# A minibinder for a COX assembly protein, change by change

Our target is a mitochondrial COX assembly protein from Dictyosteliaceae: MSGTLNTTGIYNSNSSVNDGSTPKRRAPEVTMCDEVRKASLRCGESFSKHDCKLIFDAATKCRTLKTKLDEEEVTIKKYLRENVTDQQKVTLETRLNEIRQQKSKQYPVPVEY

We start from this 84-residue minibinder: QEIRDLIERFRRHLRRLRRLLKKGGLSSDQARKIRNQIEVLRFLLRQLEEMEESEEKSKSPSKEYRKFHEIVQKFLNKAEKRFQ

Structure prediction before any mutation:
């Protein structure tokens, strides 16, 4: 059961939910890449493609980083379900917290040009 | 100092764009383009403000920050020219 706002018009229907559970519509989650993605789209609509290169590149780097963090998070969770030593558990949980903190912040524009 | 000067230029240009929207008389397409420009500039300004704060905490600014400053300055120069 997900907390769903009433008909405020904030949510958008996402792609179909067909995993065998009761279908529920919910707003898309805001990711660490949301602001840079929006900036990329807005820049493309109102500035030249050449001028927007720094923002387009930032959006791409954000997606790549988020994918890497998502994969690492999945891997860490798998290890934590196994019998791990107390020291291994502390190390993994510390890294998991770092990943979650990094994913909770909006991605800055990288300066690699 | 260079970062602060650039931040002030961004804020000044944002004020100009916001005043243009408030005056009215723009077509919906013109208003949309101005709103898009405002959002892009706000995004870049936030990055500059974070860079300024980080530089105050970090005693040695990275080469990446200087490169970002240079690139964003060129972006704003072009945006200001198109406004005039």

The site is largely helical. The target offers nonpolar surface at V36, A39, C43, L54, I55 and the loop residue F47, along with charges at E35, R42, E45 and D51. The binder meets it with its second and third helices.

Every structure here, and every gain, loss or tie, is computed rather than measured. Each step is compared with the baseline, the best design so far. Residues belong to the binder unless I assign them to the target.

## Step 1: N36→D and A79→D

We begin with N36→D and A79→D, and predicted affinity worsens greatly. In helix 2, N36 rests against target R42 and hydrogen-bonds to target E45, while A79 in helix 3 grazes target F47. The variant cannot be placed reliably. Negative charge beside a glutamate or an aromatic ring could be the trouble.

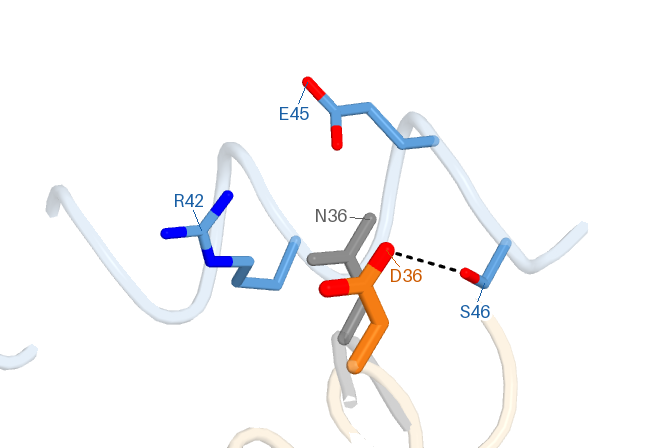
N36→D near target R42, E45 and S46, with the old side chain gray, the new one orange and target residues blue. Dashes in these pictures mark polar contacts in a single prediction; the text goes by what most predictions agree on, which may be fewer bonds.

## Step 2: F68→T and F75→I

Here we examine F68→T and F75→I, which sharply diminish modelled binding. Both rings project from helix 3, F68 onto target L54 and V109, and F75 onto target C43, F47 and D51. No dependable complex emerges, perhaps because too much nonpolar surface is lost.

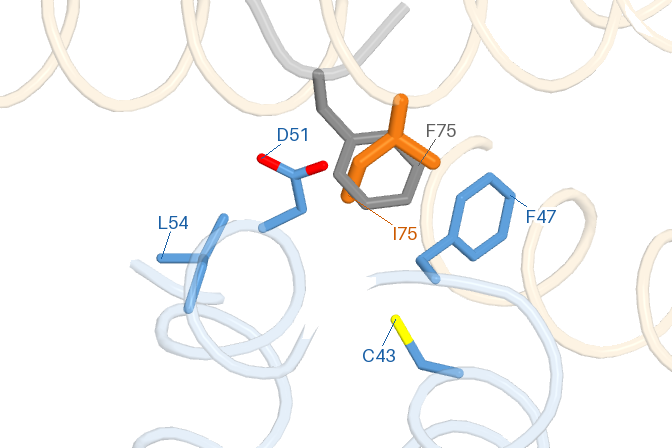
F75→I with target C43, F47, D51 and L54.

## Step 3: F43→M and K78→R

With F43→M and K78→R, computed binding deteriorates badly. F43, in helix 2, lies against target E35, V36, A39 and V109, and K78 forms a salt bridge from helix 3 to target D51. The new contacts are uncertain. Since arginine keeps the charge, I suspect the missing ring.

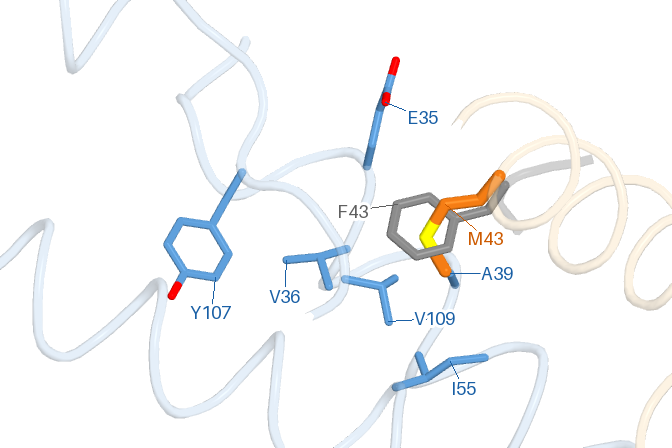
F43→M among target E35, V36, A39 and I55.

## Step 4: F43→K and R82→Y

The binder bearing F43→K and R82→Y is predicted to engage far less tightly than the baseline, and its position is unresolved. Lysine would bring charge into a mostly nonpolar patch, while tyrosine cannot keep R82's salt bridge to target D51.

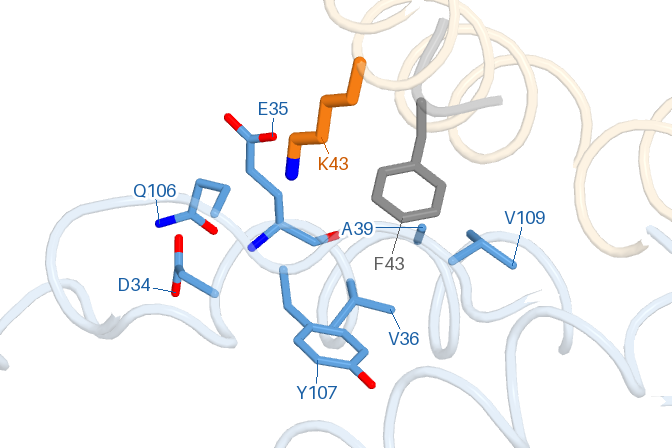
F43→K overlaid on the baseline pose, near target E35, V36 and A39.

## Step 5: K33→A and F75→I

Together, K33→A and F75→I are expected to strengthen the complex. K33 in helix 2 skims target E45 and S46, and alanine skims only the latter. I75 keeps target F47 but gives up target C43 and D51. Elsewhere, E39 gains a salt bridge to target R42, which may contribute.

Both changes enter the baseline. Since isoleucine is tolerated here, F68→T becomes the likelier culprit in step 2.

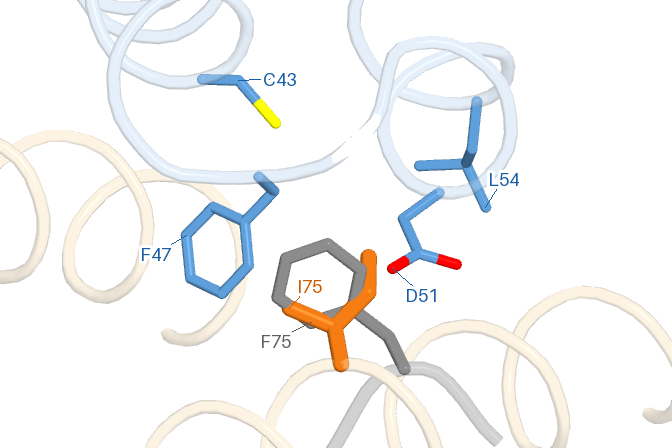
F75→I beside target C43, F47, D51 and L54.

## Step 6: A33→S and R46→Q

Next come A33→S and R46→Q, and predicted affinity falls steeply. Serine brushes target S46 just as alanine does. In helix 2, however, R46 has a salt bridge to target E35, and glutamine finds no lasting partner. F43 also loses target A58. A new hydrogen bond from R82 to the backbone of target S46 apparently cannot compensate.

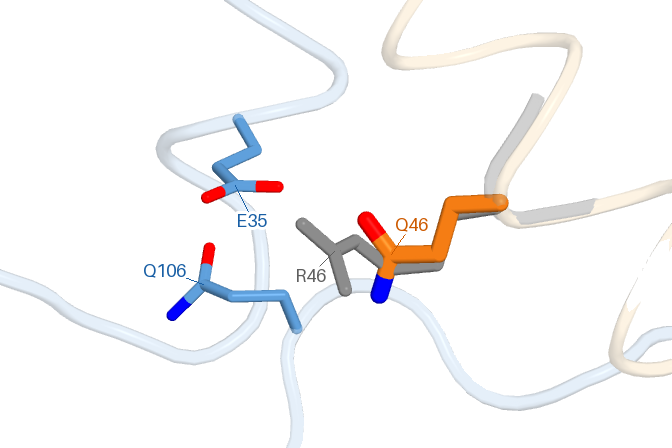
R46→Q with target E35 and Q106.

## Step 7: N36→D and V40→Q

Consider N36→D with V40→Q: modelled binding is greatly diminished. V40 nestles between helix 2 and target A39, R42, C43 and F47. We get no trustworthy new arrangement, but glutamine would probably bury a polar group there, and D36 would again face target E45.

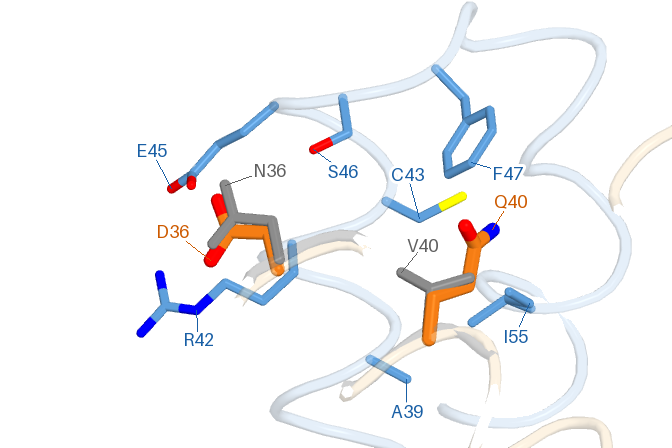
V40→Q and N36→D overlaid on the baseline pose, near target R42, C43, E45 and F47.

## Step 8: V40→Y and F43→L

For V40→Y and F43→L, computed binding deteriorates severely, with no clear docking position. Tyrosine may be too large for valine's space. Leucine, meanwhile, may be too small to span target V36, A39, I55, A58 and Y107 as F43 does in this baseline.

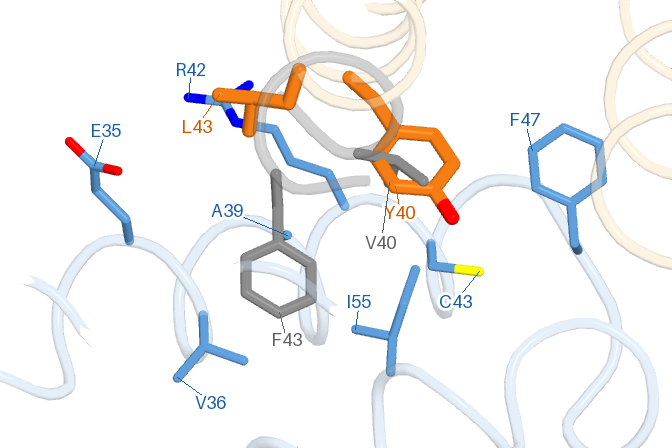
V40→Y and F43→L with target V36, A39, C43, F47 and I55.

## Step 9: Q37→H and E39→V

With Q37→H and E39→V in helix 2, the binder is predicted to engage more tightly than the baseline. Histidine keeps glutamine's contact with target F47. Valine gives up the salt bridge to target R42 and instead lies against both target K38 and R42, while F43 slips off target A58.

Lysine and arginine have long hydrocarbon stems, so a nonpolar neighbour can suit them, though histidine's ring might also help. We carry both changes forward.

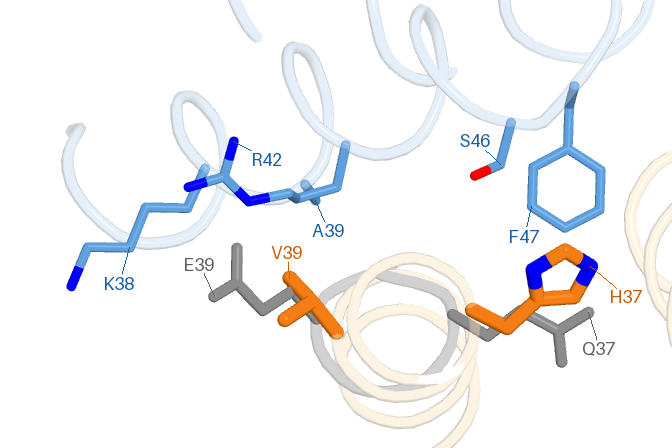
E39→V and Q37→H with target K38, R42 and F47.

## Step 10: L44→A and Y65→P

L44→A and Y65→P are expected to weaken the complex drastically. L44 in helix 2 covers target I55, whereas Y65 hardly reaches target V111. The variant has no reliable placement. Alanine may leave a gap, and proline, lacking a backbone amide hydrogen, may disturb helix 3.

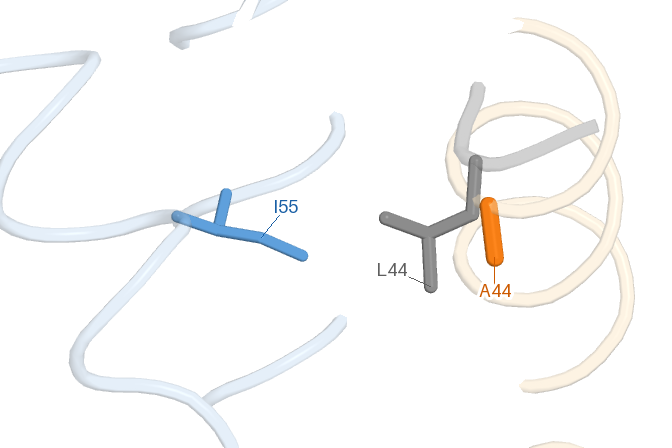
L44→A overlaid on the baseline pose, beside target I55.

## Step 11: V40→I and L44→P

We turn to V40→I and L44→P, and predicted affinity is much worse. Isoleucine retains valine's contacts with target R42, C43 and F47, but proline lets go of target I55. The binder shifts: among other rearrangements, F43 trades target A39 for target A58, and M51 meets target Y113. Proline distorting helix 2 is a plausible cause.

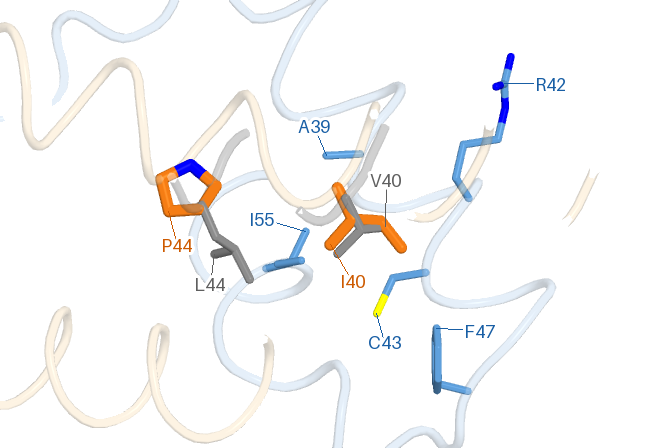
V40→I and L44→P with target R42, C43, F47 and I55.

## Step 12: R46→K and R82→K

Here we examine R46→K and R82→K, and modelled binding is essentially unaffected. Lysine preserves the salt bridge to target E35, and position 82 loses only a glancing touch on target S46. Set beside step 6, this suggests that positive charge is what counts at 46. The baseline stays as it is.

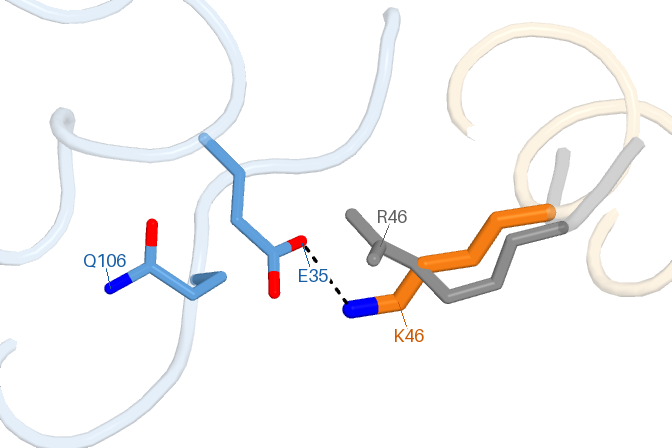
R46→K with target E35 and Q106.

## Step 13: K74→T and A79→F

With K74→T and A79→F in helix 3, computed binding deteriorates sharply. Position 74 has no persistent target contact before or after. A79 sits against target F47, yet the larger phenylalanine loses that contact, as does V40. N36 also swaps a hydrogen bond from target S46 to target R42. Perhaps there is too little room for a ring at 79.

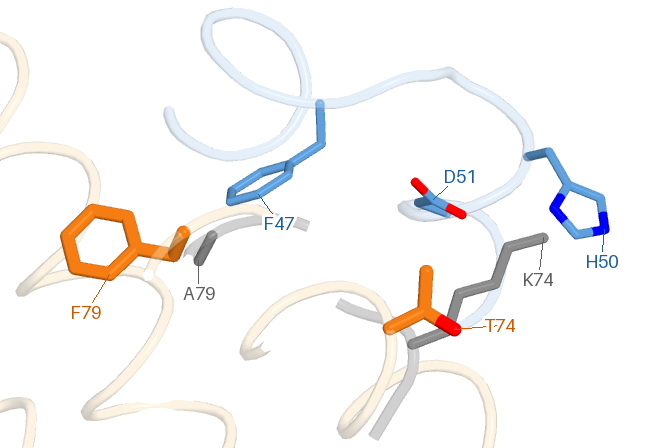
A79→F and K74→T with target F47, H50 and D51.

## Step 14: N36→E and F43→K

The binder bearing N36→E and F43→K is predicted to hold on far less tightly, with no well-defined complex. N36 hydrogen-bonds to target E45 and S46, where glutamate risks repulsion. Lysine again seems a poor replacement for a ring lying on target V36, A39 and I55.

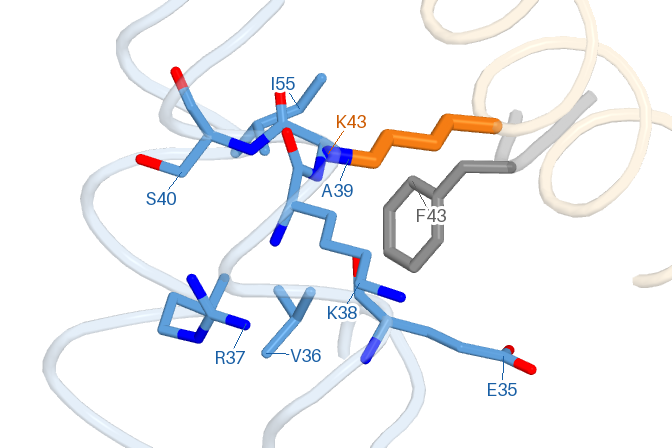
F43→K overlaid on the baseline pose, among target V36, A39 and I55.

## Step 15: V40→R and F68→V

V40→R and F68→V are expected to weaken the complex greatly. The new geometry is uncertain, so we reason from the old. Arginine would crowd valine's niche and bring like charge toward target R42, while V68 may fall short of target L54 and V109.

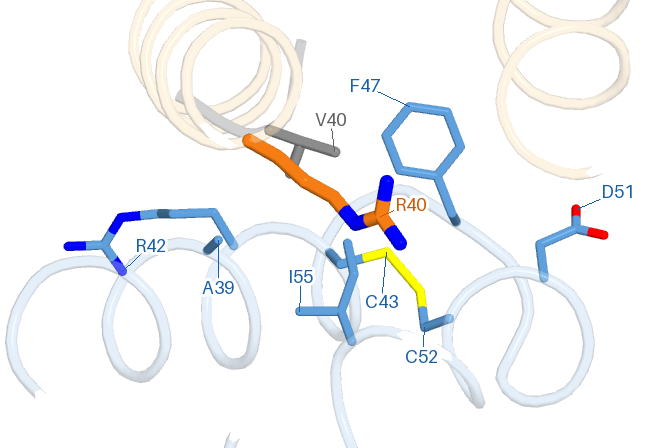
V40→R overlaid on the baseline pose, near target R42, C43 and F47.

## Step 16: F43→G and E64→P

Now take F43→G and E64→P: predicted affinity drops a long way, and the binder cannot be positioned with confidence. Glycine removes F43's broadly packed side chain altogether. E64 only brushes target V111 and E112, but both proline and glycine can destabilize a helix.

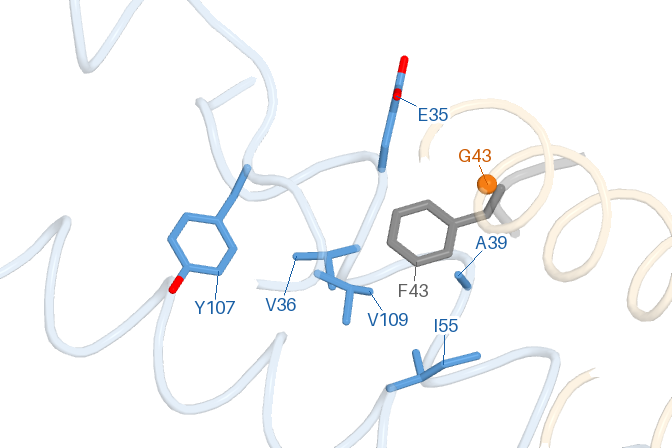
F43→G overlaid on the baseline pose, with target V36, A39, I55 and V109.

## Step 17: N36→D and I75→Y

Consider N36→D and I75→Y, which strongly diminish modelled binding and leave the contacts unresolved. Aspartate again puts an acid where N36 bonds to target E45. I75 touches target F47 and D51; phenylalanine fits there in the starting design, so a ring alone is an unconvincing explanation, though tyrosine's hydroxyl could matter.

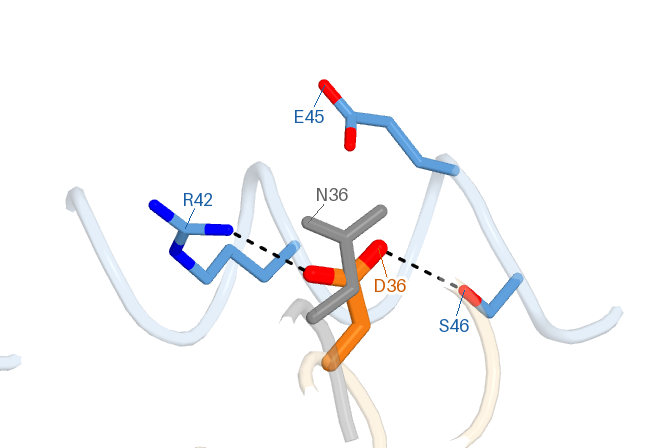
N36→D with target R42, E45 and S46.

## Step 18: S62→N and F68→L

For S62→N and F68→L, computed binding deteriorates relative to the baseline. Loop position 62 goes from no regular contact to grazing target Y113. Leucine keeps F68's partner, target L54, but exchanges target V109 for target V111. It may be only a partial substitute for the ring.

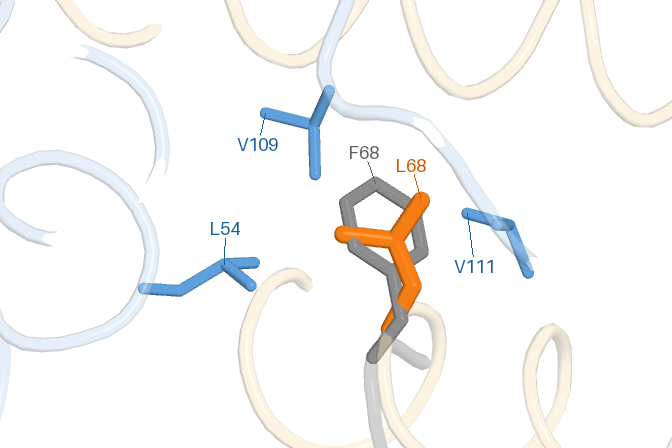
F68→L with target L54, V109 and V111.

## Step 19: Q47→R and K81→R

The binder bearing Q47→R and K81→R is predicted to engage more tightly than the baseline. In helix 2, Q47 touches target P108 and V109 and hydrogen-bonds to the latter's backbone; arginine instead lies against target Y107. Position 81 makes no sustained contact either way, and I75 loses target D51. Arginine often pairs well with aromatic rings, but these contacts alone do not settle the cause. We keep both changes.

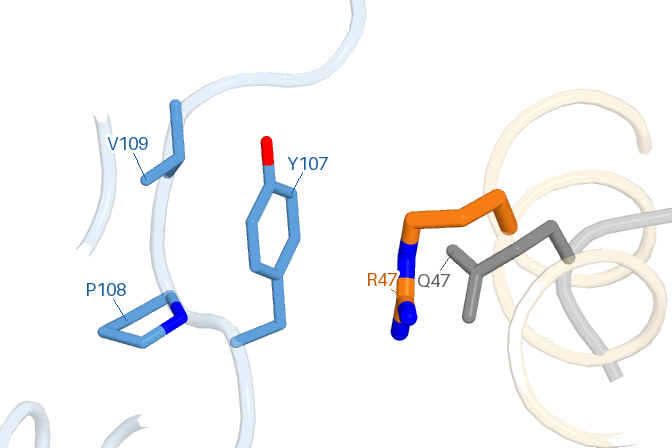
Q47→R with target Y107, P108 and V109.

## What this target wants

The best design combines K33→A, Q37→H, E39→V, Q47→R, F75→I and K81→R. Its modelled interface is well defined, and it is predicted to bind far better than the start.

Here is its sequence: QEIRDLIERFRRHLRRLRRLLKKGGLSSDQARAIRNHIVVLRFLLRRLEEMEESEEKSKSPSKEYRKFHEIVQKILNKAERRFQ

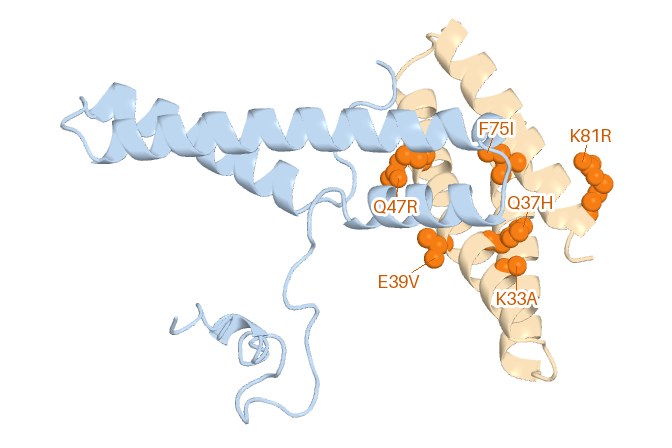
The whole complex, with the target pale blue, the binder pale orange and side chains that differ from the start as orange spheres.

Because every step pairs two changes, preferences at single positions remain inferences. The predictions favor a nonpolar core on helix 2: compact V40 against target C43 and F47, aromatic F43 across target V36, A39 and I55, and L44 on target I55. From helix 3, F68 and I71 cover target L54, while I75 and a small A79 join helix 2's H37 around target F47.

Around that core, they favor neutral, hydrogen-bonding N36 by target E45 and S46, and either arginine or lysine at 46 facing target E35. The best design also keeps K78 paired with target D51, sets V39 against target K38 and R42, and lays R47 on target Y107.

They disfavor designs with an acid at 36, a large polar or aromatic residue at 40, no ring at 43 or 68, bulk or negative charge at 79, or proline in either binding helix.